Target, a cysteine hydrolase from Bacillota (possibly a single domain of it): MYIDKEKALSNLQKTFSNFIDYVNNDIEKVTLQDFNSEETMLVIIDMVNGFVREGVLSSPFVDNISKKLSLFAKNCEDLNIPIIAYADTHDSNCKEFKSFPVHCVKNTYEAELIDELKSIKSIMKVEKNSTNSFIAKNPLELADRNIKNILVVGCVTDICVRDFSKTFNKYLDDKNIDANVFLIENLVETYDIEGYHDRQMEHLLALYDMKSSGIKIVNMKL

Starting nanobody, numbered sequentially along its chain: QVQLQESGGGLVQAGGSLRLSCAASGRTFSELDFGWFRKAPGKEREFVAAITKTGGSTYYADSVKGRFAFSRDNAKNTVYLQMNSLKPEDTAVYYCVALESLALLYLGLRGFAYWGQGTQVTVSS

Folding the sequences together gives this model.
């Protein structure tokens, strides 16, 4: 397909101008109490030291959600909501390192969950070796109950969060499971590389893609 | 498949110079563009420099332009980053990156890029 640059840029501007207004003004605001705790689970994506605190893939923008995400997870624990935390964990010679710098090597500080989450005793930690946590483990296999609401938080919005959320959402569709994936917009973040990975643009594009796929985008009152 | 090995990092006083090397193993060296990225504690990872397959075009981040010079030696399968007039803010781990095309840098770190292990550069005041 040849892309007409002028027409394509004009259409993109209109489409994303409208979607930016939605993201800034019109995302449905919810509380944790809006969800039946007996039918709800929390999924935390990649809140590990290697993405939050230190290392080549870490981002101070991602650290901005660490405290509020951890307080929210504690509130979920207090309501007896099952919590699954996926943690990027690699062998030093894994296939991913052919394309990414070495990070989150097993048994290193980078591969540990952030300290704010370590006090939450009910967390079921699942190690994974790719950007797609669902391939590592279907979280419904760990939830010892009938789940209707899957709350997704963590990092990064446009990679591991999106990969998990879209895959799980399509798994639910394929299996005719009556449940919804909720992306908690104020508890996800991504990094910035000036000129090469714009944080706001990548977050916005990921939200657009996930919403277009049937994922529920919400803002959680904290 | 490309393997990259950086060398030449170390400790240097402000105003000094270092030359980083990145040796690539594999017969595809002449088909690749190369770049340098750096990561300092508490900062976002940033682009430093890039060089095209032919060595005819070089690109630099504004923060290093005029101080750093990127070159390649196809006979030795090696690229070099000459770093002059170093400042404390240049302190970082420097990563060599190989790409099939520089356009893939605009896909962020999800692109088809080969990464070295990194070499530490420390600039003391």
């Amino acid at each position: 397909m040849y892309i007409d640059k002028e027409k394509a840029l004009s259409n993109l501007q209109k489409t994303f101008s409208n979607f930016i207004d939605y993201v800034n003004n019109d995302i449905e605001k919810v509380t944790l109490q809006d969800f039946n705790s007996e039918e709800t689970m929390l999924v935390i994506i990649d809140m590990v030291n290697g993405f939050v605190r230190e290392g080549v893939l870490s981002s101070p923008f991602v650290d901005n959600i660490s405290k509020k995400l951890s307080l929210f997870a504690k509130n979920c624990e207090d309501l007896n909501i099952p919590i699954i935390a996926y943690a990027d964990t690699h062998d030093s010679n894994c296939k991913e390192f052919k394309s990414f710098p070495v990070h989150c090597v097993k048994n290193t500080y980078e591969a540990e969950l952030i300290d704010e989450l370590k006090s939450i005793k009910s967390i079921m930690k699942v190690e994974k070796n790719s950007t797609n946590s669902f391939i590592a483990k279907n979280p419904l296999e760990l939830a010892d109950r009938n789940i209707k609401n899957i709350l997704v938080v963590g990092c990064v919005t446009d990679i591991c969060v999106r990969d998990f959320s879209k895959t799980f959402n399509k798994y639910l569709d394929d299996k005719n499971i009556d449940a919804n994936v909720f992306l908690i917009e104020n508890l996800v973040e991504t990094y910035d590389i000036e000129g090469y990975h714009d944080r706001q643009m990548e977050h916005l594009l990921a939200l657009y893609d996930m919403k277009s796929s049937g994922i529920k985008i919400v803002n959680m009152k904290l | 498949q490309v393997q990259l090995q950086e060398s030449g990092g170390g400790l240097v006083q402000a105003g000094g110079s270092l030359r980083l090397s990145c040796a690539a193993s594999g017969r595809t060296f002449s088909e690749l563009d190369f770049g340098w990225f750096r990561k300092a504690p508490g900062k976002e990872r940033e682009f430093v420099a890039a060089i095209t397959k032919t060595g005819g075009s070089t690109y630099y981040a504004d923060s290093v332009k005029g101080r750093f010079a990127f070159s390649r030696d196809n006979a030795k399968n090696t690229v070099y980053l000459q770093m002059n007039s170093l400042k404390p803010e240049d302190t970082a781990v420097y990563y060599c990156v190989a790409l099939e095309s520089l356009a893939l840098l605009y896909l962020g770190l999800r692109g088809f890029a080969y990464w070295g292990q990194g070499t530490q550069v420390t600039v003391s005041s």

All structures and binding outcomes described here are computed predictions, not measurements.

## Candidate 1

What does A113D, which adds a negative charge to the binder's CDR3 loop, do?

Result: Predicted binding is weaker, and the starting design remains the parent. The alanine only brushes target K98 and S99, yet with aspartate the binder has no reliable placement. Despite the nearby lysine, a carboxylate may be costly to strip of water here.

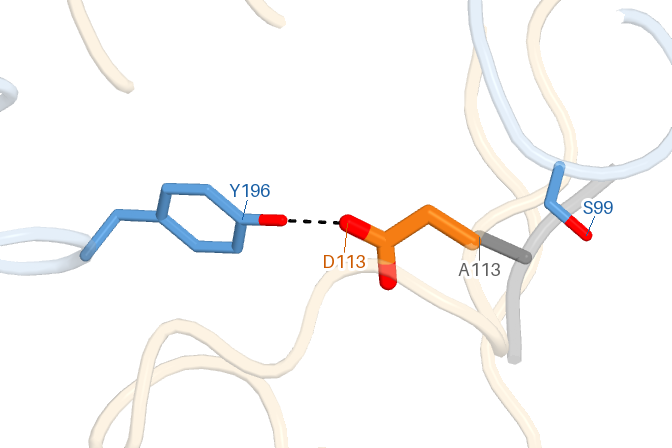
A113D near target S99 and Y196, with the old side chain gray, the new one orange and target residues blue. Each close-up shows one of several predicted models, with close polar atoms joined by dashes; the text follows the consensus of the predictions, so the two can differ.

## Candidate 2

How does trimming a CDR3 leucine with L104A affect the design?

Result: Computed binding goes up, and L104A is carried forward. Neither side chain keeps a lasting contact with the target, so the contacts do not explain the gain. An effect on the loop's shape is possible.

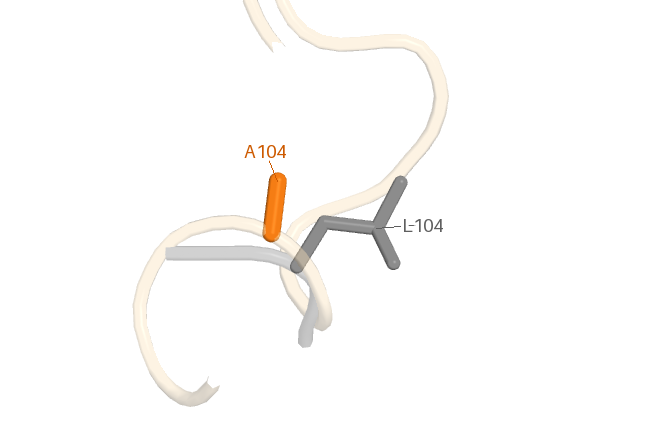
L104A, with no target residue near enough to draw.

## Candidate 3

What happens when L102W puts a large aromatic ring into CDR3?

Result: Predicted binding is much weaker, so the parent stays. The leucine has no consistent target partner, and the tryptophan variant cannot be placed with confidence. The bulky ring may disturb the loop that presents other binder residues.

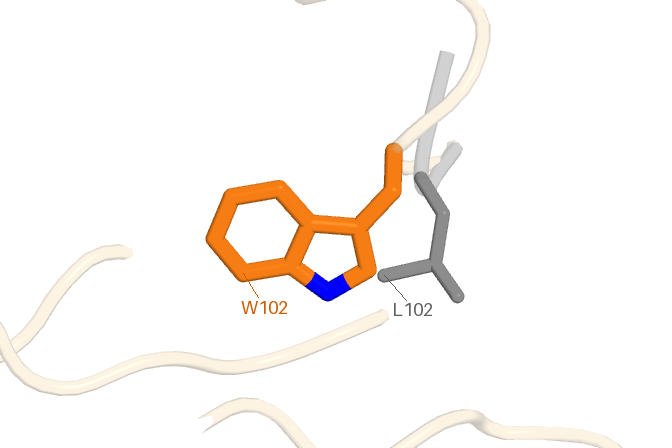
L102W laid onto the parent's pose, with no target residue close enough to show.

## Candidate 4

Does it matter if Y106I trades a CDR3 ring for a branched aliphatic side chain?

Result: Computed binding is essentially unchanged, and the edit is not kept. Tyrosine and isoleucine both graze target Y196, which suggests that this light contact needs neither the ring nor its hydroxyl.

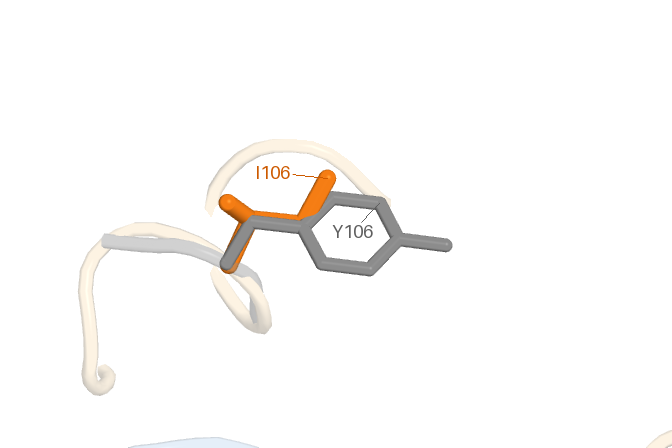
Y106I, with no target residue within drawing distance.

## Candidate 5

What follows from R110L, which makes a charged CDR3 position hydrophobic?

Result: The edit is computed to be strongly unfavorable and is dropped. Binder R110 forms salt bridges with target D158 and E202 and rests against target I159, although the target's positive R162 is close. With leucine, no dependable pose emerges. Leucine can offer packing but cannot pair with acids, so the lost salt bridges are a likely cause.

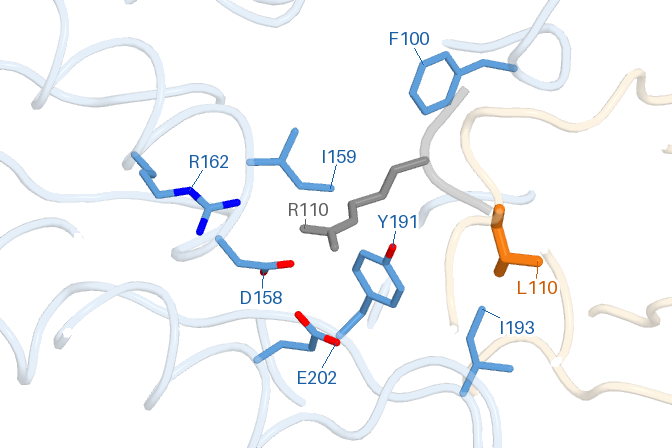
R110L laid onto the parent's pose, among target residues including D158, I159, R162 and E202.

## Candidate 6

How does the binder respond to two larger CDR3 side chains, L105F/Y114W?

Result: Computed binding goes down, and neither edit is kept. Phenylalanine lies against target Y196 as leucine does, while tryptophan only skims target K98, where tyrosine packs. Binder F37, in the framework, gains contact with target I193. The looser fit at the lysine may matter, but the two edits cannot be separated.

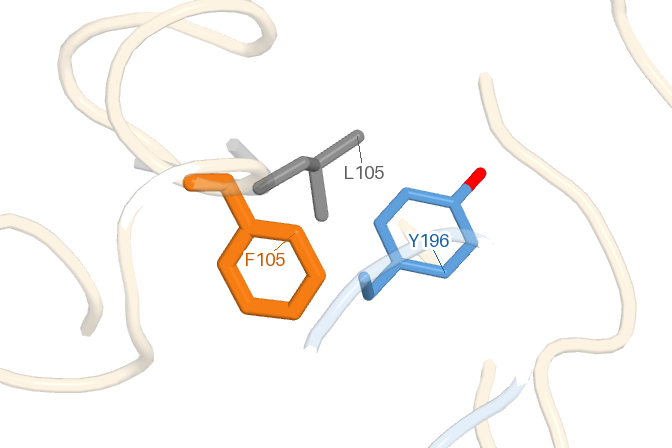
L105F beside target Y196.

## Candidate 7

What does L105F/R110S do, pairing that phenylalanine with a small polar residue?

Result: Predicted binding is far weaker, leaving the parent in place. There, binder L105 meets target Y196 and binder R110 bridges to target D158 and E202; the variant has no trustworthy pose. Serine is short and uncharged, and the parallel with R110L points to the missing arginine, though L105F may contribute.

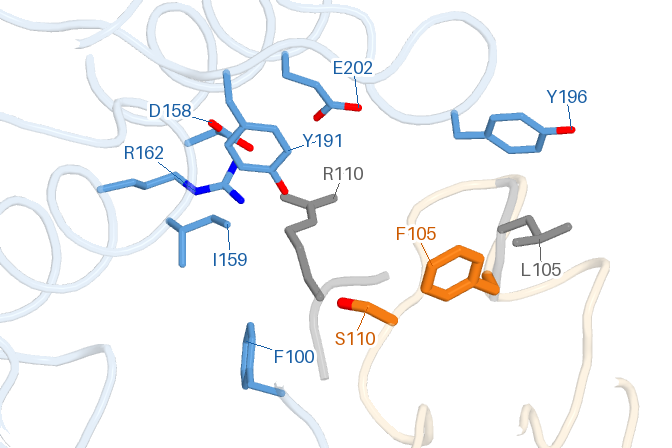
L105F/R110S laid onto the parent's pose, with target residues including D158, I159, Y196 and E202.

## Candidate 8

What is the effect of G111Q, which gives a CDR3 glycine a long polar side chain?

Result: This edit is computed to be unfavorable, so glycine stays. Its faint contacts with target S99 and F100 disappear, and glutamine finds no stable replacement. The loop may need glycine's small size or backbone freedom next to binder R110.

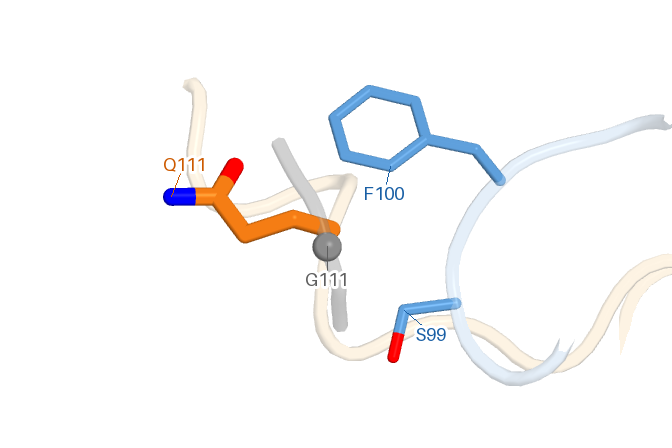
G111Q near target S99 and F100.

## Candidate 9

How do two chemically modest CDR3 edits, L105V/G108A, play out?

Result: Computed binding goes down sharply, and both are discarded. In the parent, L105 packs against target Y196, and the G108 backbone hydrogen-bonds to target Y191 and the backbone of target Y196. The variant cannot be positioned reliably. The added methyl may disturb that close backbone approach, or the shorter valine may pack poorly.

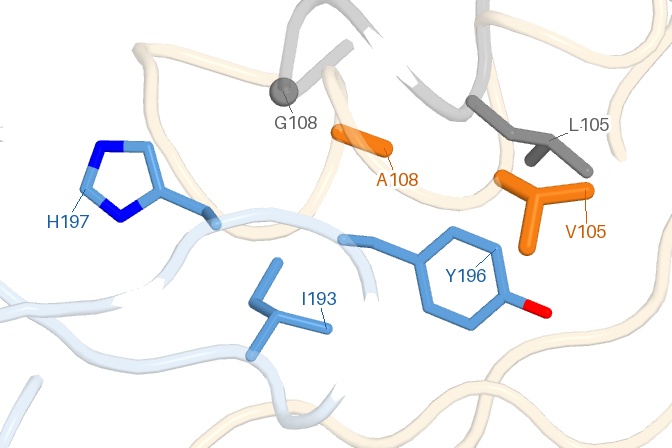
L105V/G108A laid onto the parent's pose, near target I193, Y196 and H197.

## Candidate 10

What changes when A113G removes a methyl group from CDR3?

Result: Predicted binding holds about level, and the parent is retained. Glycine keeps the same glancing contacts as alanine with target K98, S99 and F100, so the methyl appears to contribute little.

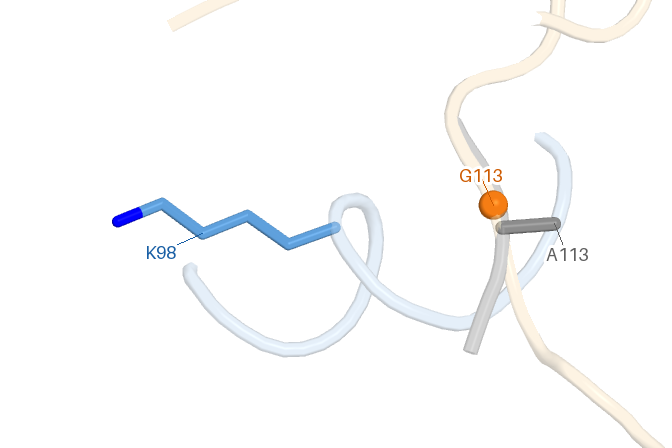
A113G beside target K98.

## Candidate 11

Does adding a hydroxyl to CDR3 with F112Y make a difference?

Result: The edit is computed to be roughly neutral and is not adopted. Neither ring engages the target steadily, so the hydroxyl seems to have no partner there.

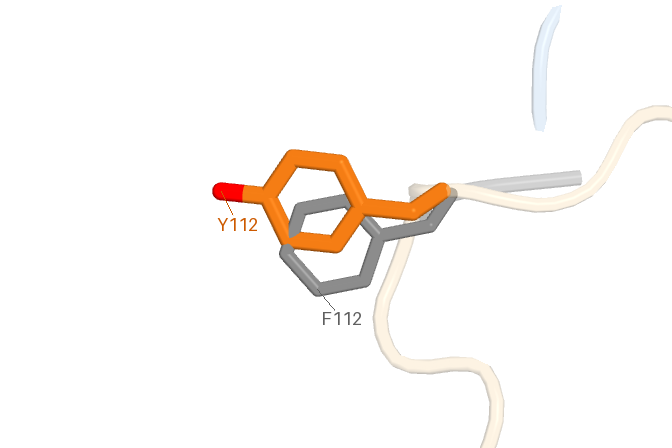
F112Y, with no target residue near enough to appear.

## Candidate 12

What if F112N/Y114Q replaces two CDR3 aromatics with amides?

Result: Predicted binding is stronger, and both edits join L104A in the parent. Asparagine lightly touches target S99, whereas phenylalanine has no regular contact. Glutamine preserves the packing against target K98. Smaller polar groups may suit this polar patch, but neither edit can be credited alone.

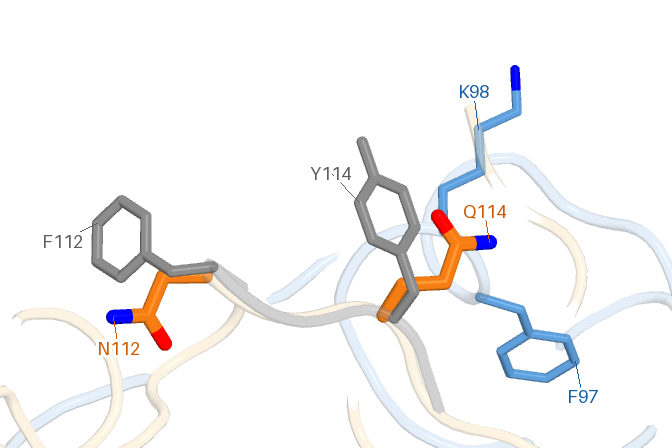
F112N/Y114Q near target F97 and K98.

## Candidate 13

How does a branched side chain fare in CDR3 with A113V?

Result: Computed binding hardly moves, so alanine stays. Valine likewise skims target K98, S99 and F100. Elsewhere, binder E44 gains packing with target Y191 but loses a hydrogen bond to the target F61 backbone, and binder L109 settles against target I193. With glycine also tolerated, aspartate's earlier penalty probably reflects charge more than size.

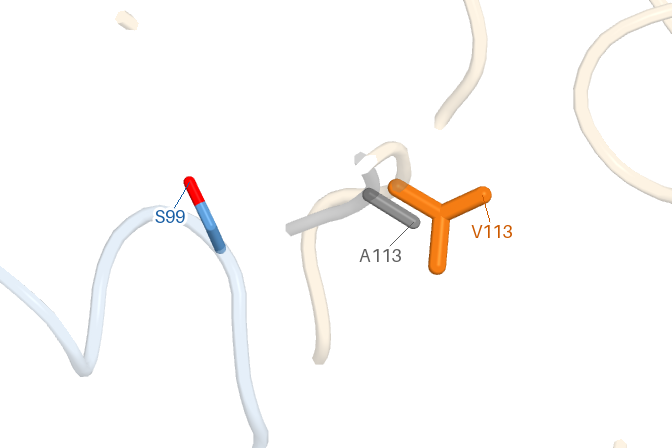
A113V beside target S99.

## Candidate 14

What happens when G108S/L109G shifts a glycine one place along CDR3?

Result: Predicted binding is about the same, and the pair is not kept. Binder position 108 loses its backbone hydrogen bonds to target Y191 and Y196. Position 109, which as leucine grazes target F100, Y191 and I193, now bonds to Y191 through its backbone. Binder R110 also gains a hydrogen bond to the target D158 backbone. The new bonds may offset the lost ones.

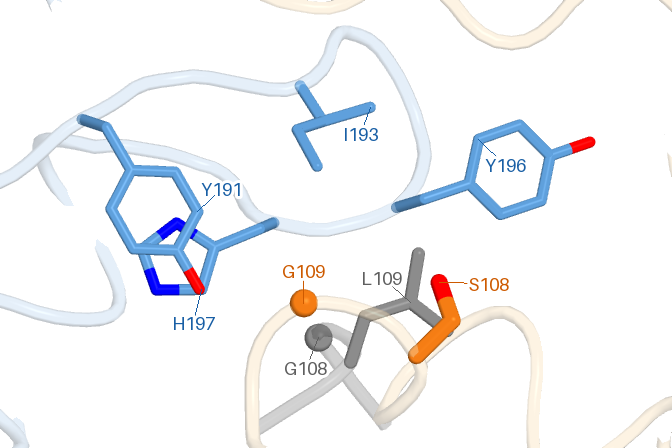
G108S/L109G with target Y191, I193, Y196 and H197.

## Candidate 15

What do two aliphatic CDR3 replacements, Y106V/G108L, bring?

Result: The pair is computed to be highly unfavorable and is set aside. Binder position 106 moves from packing against target Y196 to target S99, F100 and P101, suggesting a rearranged pose. The new leucine contacts target Y196 but lacks glycine's backbone hydrogen bonds, and binder E44 loses its bond to the target F61 backbone. Bulk at 108 is a plausible cause, though it is not tested alone.

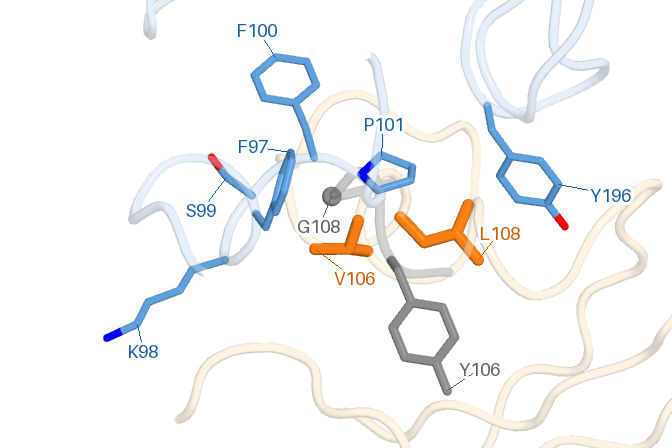
Y106V/G108L with the parent laid onto the new pose, near target residues including S99, F100, P101 and Y196.

## Candidate 16

How does R110H/G111A, at neighboring CDR3 positions, compare with the parent?

Result: Computed binding goes down, and the parent stands. Histidine packs against target F100 and I159 and hydrogen-bonds to target Y191, but arginine's salt bridges are gone. Alanine brushes target S99 and loses glycine's touch on F100. Binder R45 gains contact with target Y191, while binder G108 loses its backbone hydrogen bonds. A shorter, mostly neutral histidine probably replaces arginine only in part, although G111A may share the cost.

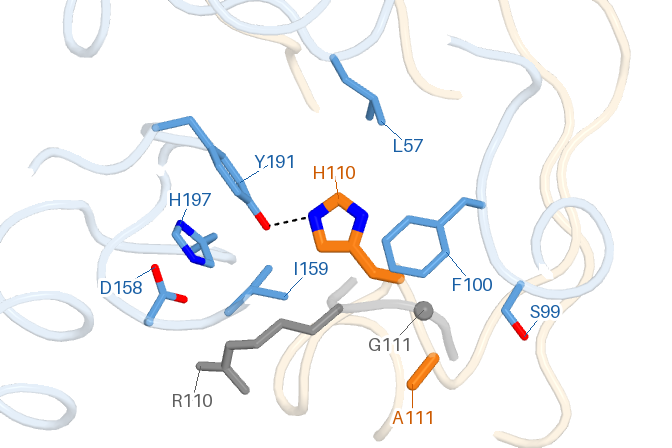
R110H/G111A among target residues including S99, F100, D158, I159 and Y191.

## Candidate 17

What does Y106S do, keeping a CDR3 hydroxyl while removing the ring?

Result: Predicted binding is stronger, and Y106S is kept. Serine gives up tyrosine's packing with target Y196 and lightly meets target M201 and E202. Binder F37 now packs against target Y196, and binder L109 forms a backbone-to-backbone hydrogen bond with it. Binder E44 gains contact with target Y191 but loses its bond to the target F61 backbone, and binder G108 loses its bond to target Y191. Since isoleucine is neutral in an earlier parent, serine's smaller size or polarity may be what lets the interface resettle.

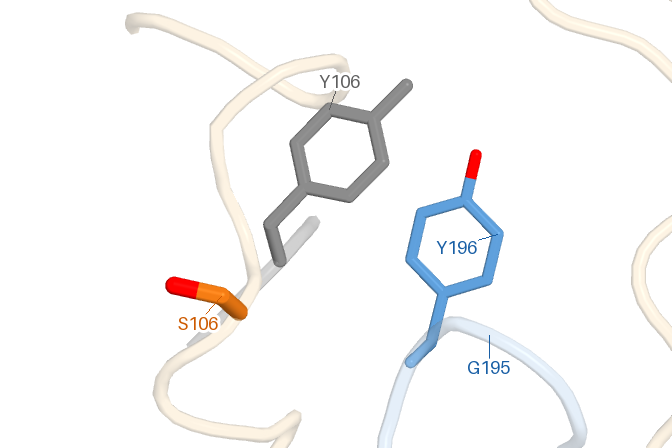
Y106S near target G195 and Y196.

## What the predictions favor

The best design carries L104A/Y106S/F112N/Y114Q. Its predicted binding is much stronger than that of the start, and its interface is modelled with confidence.

Final sequence: QVQLQESGGGLVQAGGSLRLSCAASGRTFSELDFGWFRKAPGKEREFVAAITKTGGSTYYADSVKGRFAFSRDNAKNTVYLQMNSLKPEDTAVYYCVALESLAALSLGLRGNAQWGQGTQVTVSS

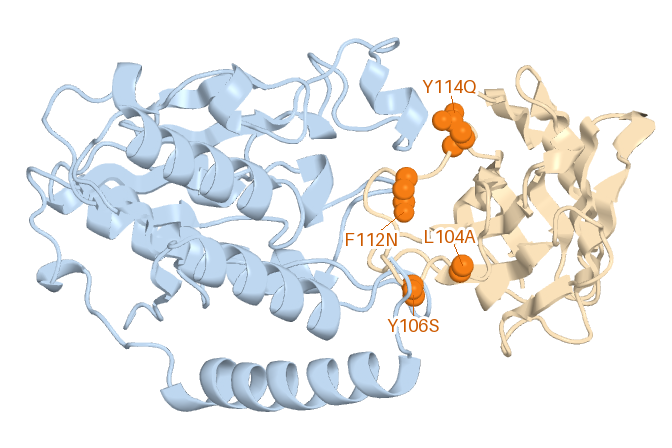
The whole final complex, with the target pale blue, the binder pale orange and side chains that differ from the start as orange spheres.

The predictions favor a long, positive side chain at binder position 110. In the final design, this arginine pairs with target E202 and packs against target I159 and H197. Target Y196 is another focus, met by hydrophobic binder residues F37, F47, L105 and L109, with the L109 backbone hydrogen-bonding to target Y191 and Y196.

The binder's framework carries much of the rest, although no edit tests it. Its K39, R45 and Y95 gather around target V56, its E44 hydrogen-bonds to target S59 and the D192 backbone, and its aromatic W115 covers target F100 and P101.

Elsewhere in CDR3, the predictions favor small residues at 104 and 106, amides together at 112 and 114, and glycine at 111. Glycine at 108 also appears useful, though shifting it to 109 is tolerated, as are small uncharged residues at 113. They disfavor losing R110, placing aspartate at 113 or tryptophan at 102, enlarging 105 and 114 together, and the paired edits that leave neither 108 nor 109 a glycine.